The target is a DUF4286 family protein from Natronoarchaeaceae.

Target sequence: MTGGGYRYELTCKVDPEHERAYRNTMAESVLRWFAIERLGGFRPLAELDGNAVRIQFEFPDRQALDTFVSSEANQKSLAALRSVCERVESHCWEPGAVTLDSGSSSVSPQAEMAVPEEISE

Starting nanobody, numbered sequentially along the chain: QVQLVESVGGLVQPGDSLRLSCAASGPNVDKYRMAWFRQVPGKEREFVSHISRNGKTRYADSVEGRFTISRDSAKRTVYLQMNTLAPEDTAAYYCAALYIGPFGFGWYVFLASWGQGTLVTVSS

The two are predicted to dock like this:
């Protein structure tokens, strides 16, 4: 079921002088996030013409979101990212809706994950 | 489609060593980053180790110095050598194949497969 729409949003402002360390740290964080129970998925965004990266994590309900936010895995990832980024911010979001007289209500963005190459270290 | 099959784990004593293997089949196997995860029942799955396509390795703090990940491209197999095993290493171990690719300062992920898991028990 994908109707929850609760989100945790992590924004990292990458320090260009630590780009290699940032990429290594991010790859490790991604692997830890794959292990997280109840995570509906996560989507990275890169700032157009900038050095910020945003990761949007989706959860089916509030409890799953709160459990992830307080987890040691997340706290370790945040600490590691703070050591290699200029700034790390996080926000939690609850879903909204758009309701029309025809009975539709949700806006669900679709992820596009078609990619050919792996990050080199 | 990529398929991953872990070797049979085992029951061992503290201080023992055990080597797990993960045989991969399917298209483009040599192009994936390979990782090991483990899970104690009732707890979240945790990262153990990974090896990139170009051979770079990383380890969780709890296993660094004791575990070694390697791959044999000719046999399309990834190994986890586990030395100096302790009771806290008892878990189901899973291998995974994935890409992590760049775009700008960002990244993307494609998960090709998970293995079925294999149990390692360390008891006195």

All structures and effects on binding here are computed rather than measured.

Round 1 tries p.Ile100Trp/p.Trp107Phe in the binder's CDR3 loop. In summary, it is a predicted improvement. Trp100 keeps the target's Ala27 and Val30 and reaches Leu31, giving up Ile119. Phe107 loses the target's Trp33 but stays among its hydrophobic Met26, Val30, Phe42, Pro44 and Ile55. Wider coverage of the helix may help, though neither edit is tested alone. Both enter the current lead.

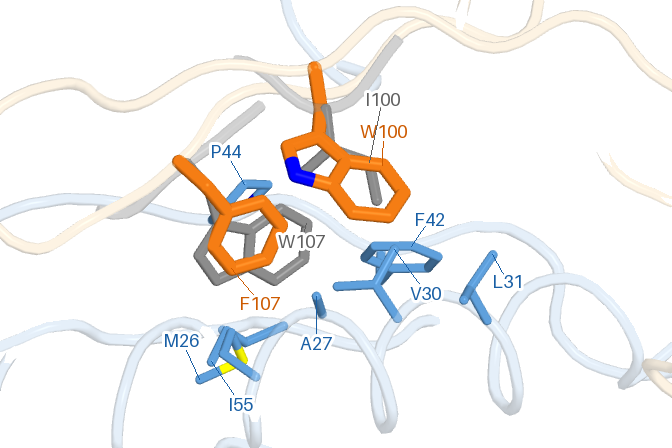
The p.Ile100Trp/p.Trp107Phe edits near target Met26, Val30, Leu31 and Phe42, with old side chains gray, new ones orange and target residues blue. In every panel, a dashed line is a polar contact in that particular model; some don't hold up in repeat predictions, and the text doesn't count them.

The round 2 variant, p.Asn28Leu/p.Gly106Gln, probably binds the target far worse. It has no reliable modelled placement. Asn28, in CDR1, had no stable contact, while Gly106 hydrogen-bonded through its backbone to target Arg23. A side chain at 106 may crowd the loop.

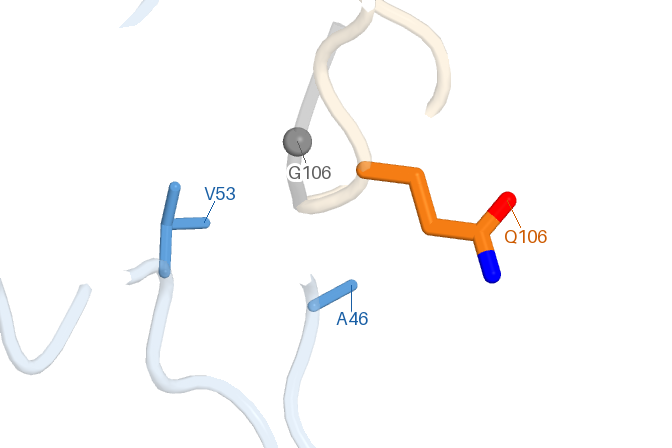
The p.Gly106Gln edit with target Ala46 and Val53.

A note on p.Pro102Arg/p.Phe105Val in round 3: predicted binding drops sharply. The complex is too uncertain to read. Pro102 only grazed the target's Arg23, but Phe105 lay against its Val14, Pro16, Glu19 and Asn51, a span that valine is probably too short to cover.

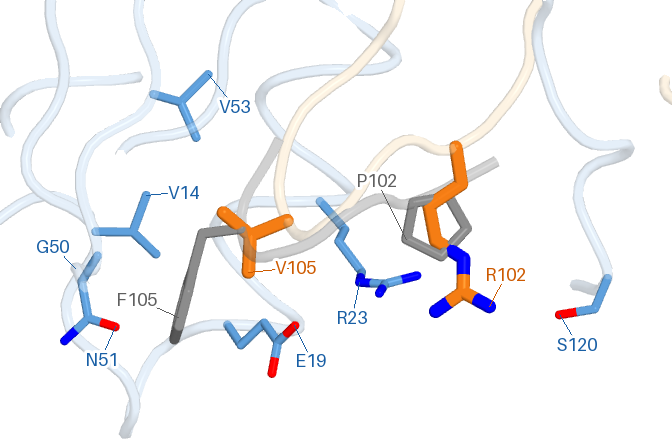
The p.Pro102Arg/p.Phe105Val edits near target Val14, Glu19, Arg23 and Asn51.

Round 4's p.Pro102Ser comes out as a predicted improvement. Serine, like proline, only brushes target Arg23, but the binder shifts: Phe105 gains side-chain contact with target Tyr22, and Gly106 loses its bond to Arg23. Removing proline's rigid ring may let the loop settle better. Ser102 joins the current lead.

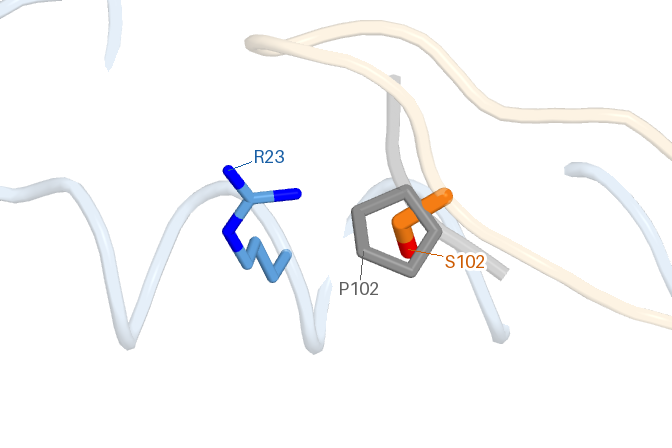
The p.Pro102Ser edit beside target Arg23.

In round 5, the p.Phe105Tyr variant probably binds about equally. Tyrosine makes the same contacts with the target's Val14, Glu19, Tyr22 and Asn51, including the backbone hydrogen bond to Tyr22. The added hydroxyl seems to contribute little, and Phe105 stays.

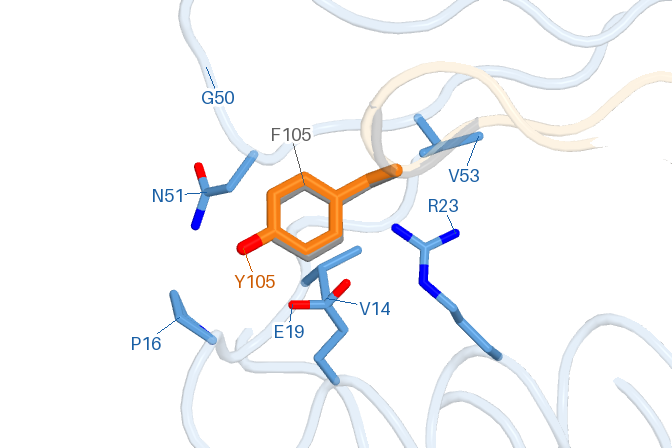
The p.Phe105Tyr edit near target Val14, Pro16, Glu19 and Asn51.

With p.Phe103Ser/p.Gly106Phe/p.Phe107Leu/p.Phe110Val in round 6, predicted binding falls steeply. No dependable arrangement emerges. Phe103 had rested on the target's Leu45 and Ala46, Phe107 had filled the hydrophobic patch, and Phe110 had skimmed target Phe34. Losing these rings could hurt, as could forcing one into Gly106's place.

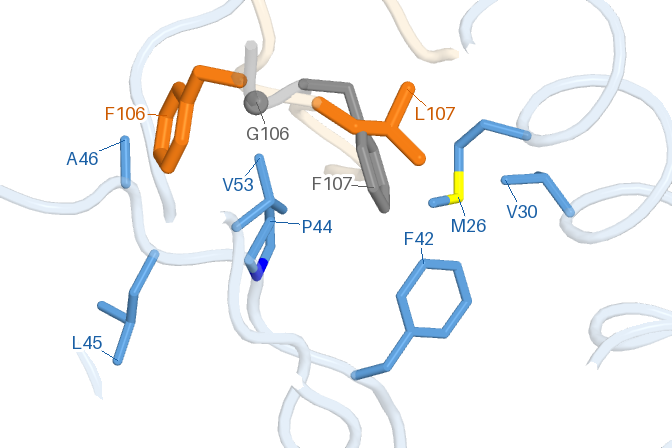
The p.Gly106Phe/p.Phe107Leu edits near target Met26, Phe42, Pro44 and Ala46.

Round 7, p.Gly101Arg, amounts to a neutral change in the prediction. Gly101 had no lasting contact, and arginine only grazes the target's Ile119, Ser120 and Glu121. The binder's Trp100, Phe103 and Phe107 each lose some contact, at no clear cost. The current lead is unchanged.

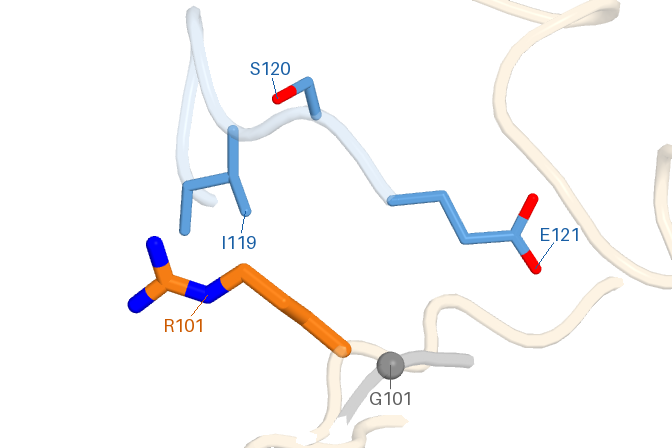
The p.Gly101Arg edit with target Ile119, Ser120 and Glu121.

Round 8's p.Ser102Lys/p.Gly106Arg/p.Phe107Trp/p.Val109Ile variant is expected to bind far worse. Its position on the target is unresolved. Ser102 and Gly106 both sat near target Arg23, so positive charges there may be repelled. Bulk may also matter, since Val109 already met the target's Val30, Phe34 and Phe42, although the starting design accommodated Trp107.

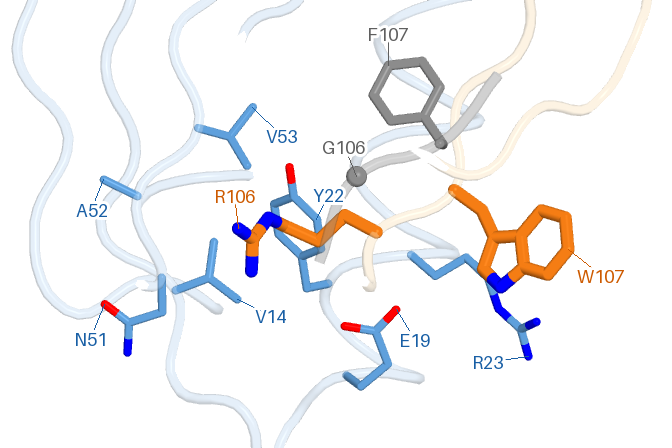
The p.Gly106Arg/p.Phe107Trp edits near target Glu19, Tyr22, Arg23 and Val53.

For p.Phe107Leu/p.Leu111Gln in round 9, predicted binding goes down. Of the patch that Phe107 covered, leucine keeps only target Met26. Polar Gln111 hardly meets the target's Phe34, which Leu111 had leaned on. The binder moves, bringing its Trp100 and Ala112 onto Phe34, but this apparently fails to replace the lost hydrophobic contact.

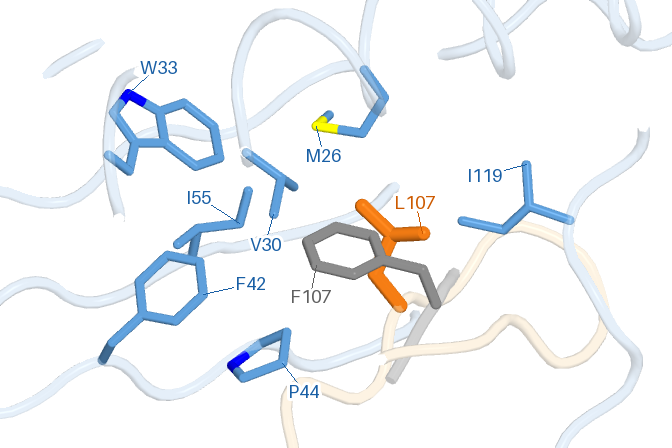
The p.Phe107Leu edit near target Met26, Val30, Phe42 and Pro44.

Round 10 combines p.His50Tyr/p.Arg58Gln/p.Trp100Ile/p.Leu111Val, and the result is a predicted setback. In CDR2, positions 50 and 58 still touch target Leu31, but Arg58's hydrogen bond to target Asn24 goes. Ile100 holds only the target's Ala27, and Val111 lets go of its Phe34. The shifted binder also loses framework contacts with target Ala35 and Glu37. A new salt bridge from binder Lys56 to target Glu28 seems insufficient to compensate.

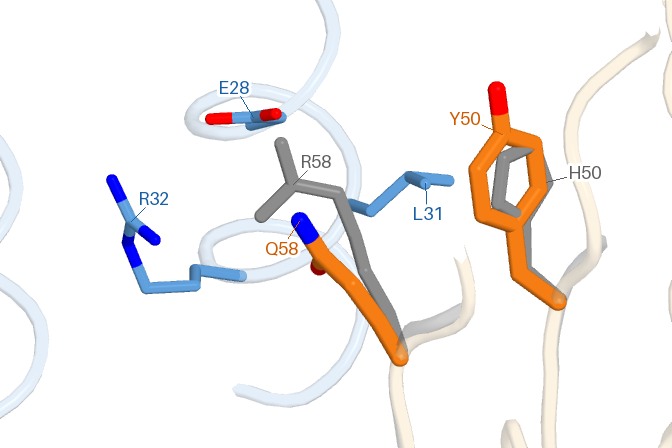
The p.His50Tyr/p.Arg58Gln edits near target Glu28, Leu31 and Arg32, with the old binder laid onto the new pose.

The p.Arg58Asp/p.Gly104Arg/p.Phe105Ile/p.Phe107Leu variant of round 11 probably binds far worse. The prediction cannot place it with confidence. Charge may contribute: Asp58 would sit near target Glu28, and Arg104 replaces a glycine whose backbone bonded to target Arg23. Two well-seated aromatic rings also go, so no single cause stands out.

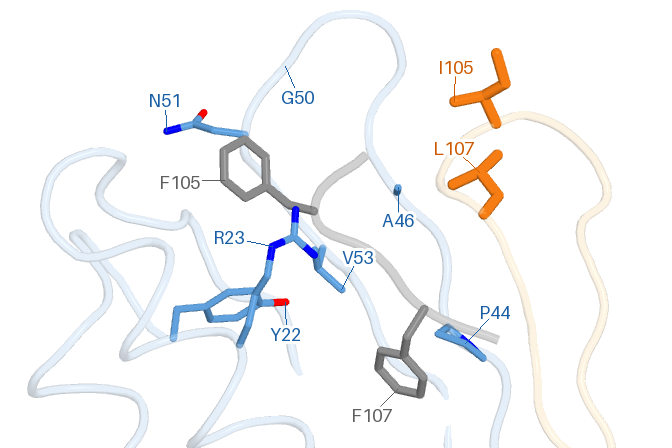
The p.Phe105Ile/p.Phe107Leu edits near target Tyr22, Arg23, Pro44 and Asn51, with the variant laid onto the earlier design's pose.

Round 12 makes the single edit p.Gly104Asp, and computed binding goes down. The backbone bond to target Arg23 disappears, and aspartate just brushes the target's like-charged Glu19. The binder's Phe103, Phe105 and Phe107 lose target Leu45, Tyr22 and Phe42, respectively. This suggests that glycine permits a loop shape its neighbors depend on.

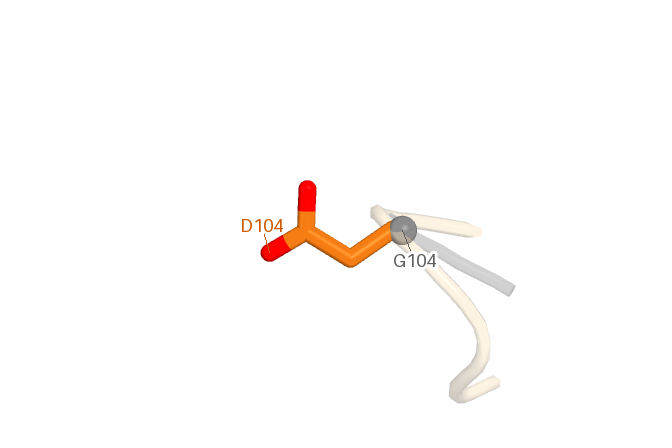
The p.Gly104Asp edit, with no target residue close enough to be drawn.

The summary for round 13, p.Lys56Ser/p.Arg58Ile/p.Gly101Arg/p.Phe107Met, is a large predicted improvement. Ile58 trades the hydrogen bond to target Asn24 for a seat against the helix at Ala27, Glu28 and Leu31. Flexible Met107 leaves most of Phe107's patch and lies along the target's Arg23, Met26 and Ala27. Ser56 and Arg101 make no stable contact.

As the binder shifts, its Phe103 reaches target Pro44 and its framework Glu44 forms a salt bridge with target Arg38, although its Asp61 ends up near the like-charged target Glu28. Better nonpolar fit along the helix is a plausible explanation, but the credit cannot be divided. All four edits enter the current lead.

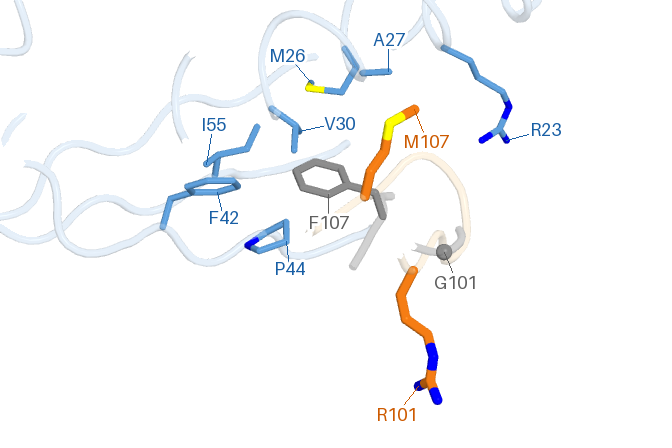
The p.Gly101Arg/p.Phe107Met edits with target Arg23, Met26, Ala27 and Val30.

In round 14, the p.Ile58Arg/p.Gly106Val/p.Met107Pro/p.Phe110Thr variant is expected to bind far worse. Arg58 regains target Asn24 but gives up isoleucine's helix contacts. Val106 presses on the target's Pro44 and Ala46, Pro107 meets its Met26, Val30 and Pro44, and Thr110 grazes its Phe34. The binder moves, breaking the salt bridge to target Arg38. Valine and proline may stiffen the loop into a less suitable shape.

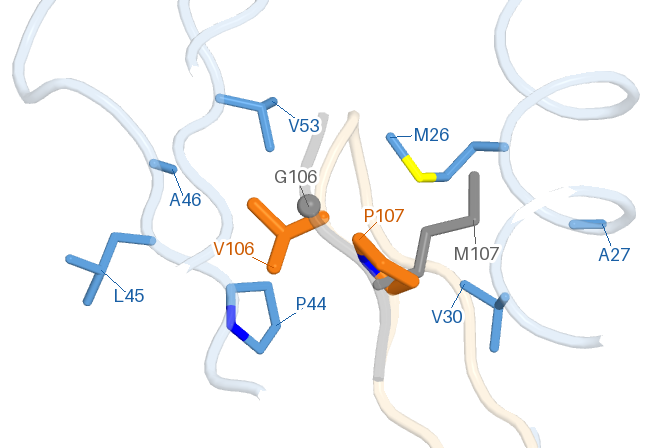
The p.Gly106Val/p.Met107Pro edits near target Met26, Val30, Pro44 and Ala46.

A note on p.Leu98Tyr/p.Phe105Ile in round 15: predicted binding falls a long way. No trustworthy complex results. Leu98 had nestled against target Phe34, where tyrosine may be too large, and Ile105 lacks the ring that spanned the target's Val14, Glu19, Tyr22 and Asn51. Both edits are dropped.

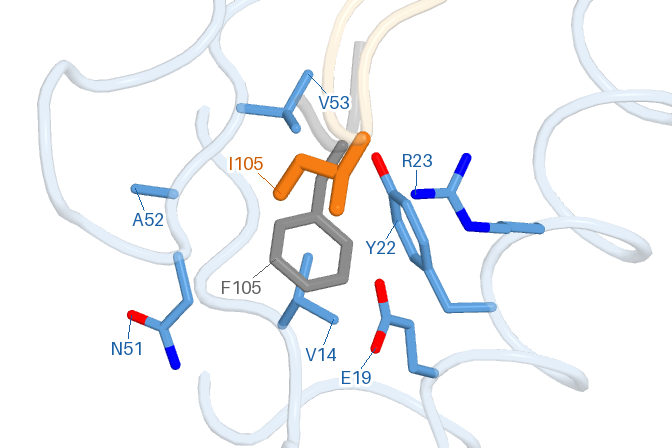
The p.Phe105Ile edit near target Val14, Glu19, Tyr22 and Asn51.

The best design is that of round 13, carrying p.Lys56Ser/p.Arg58Ile/p.Ile100Trp/p.Gly101Arg/p.Pro102Ser/p.Trp107Met relative to the start. It is predicted to bind far better than the starting nanobody, with moderate confidence in the modelled interface.

Final sequence: QVQLVESVGGLVQPGDSLRLSCAASGPNVDKYRMAWFRQVPGKEREFVSHISRNGSTIYADSVEGRFTISRDSAKRTVYLQMNTLAPEDTAAYYCAALYWRSFGFGMYVFLASWGQGTLVTVSS

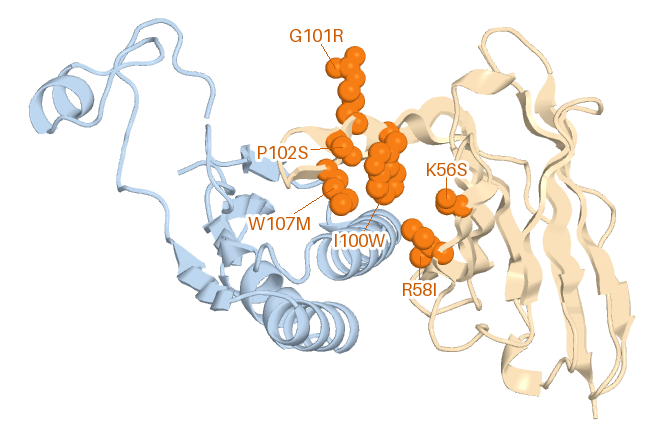
The whole final complex, with the target pale blue, the binder pale orange and side chains that differ from the start as orange spheres.

The predictions favor a binder that covers the target's helical face, from Met26 to Ala35, with mostly nonpolar side chains. In the best design, the binder's Ile58, Trp100, Phe47 and His50 surround target Leu31, while its Leu98, Val109, Leu111, Phe37 and Trp114 gather around target Phe34. Met107 lies against target Met26 and Ala27, Phe103 covers the strand from Pro44 to Ala46, and binder Glu44 pairs with target Arg38 at the edge.

Within CDR3, the predictions favor an aromatic ring at 105, glycine at 104 and 106, and serine over proline at 102. They disfavor aspartate at 104. Designs with valine or isoleucine at 105, any side chain at 106, leucine or proline at 107, or a replacement for Leu111 also fare worse, but those edits always come with others, so treat them as cautions rather than isolated effects.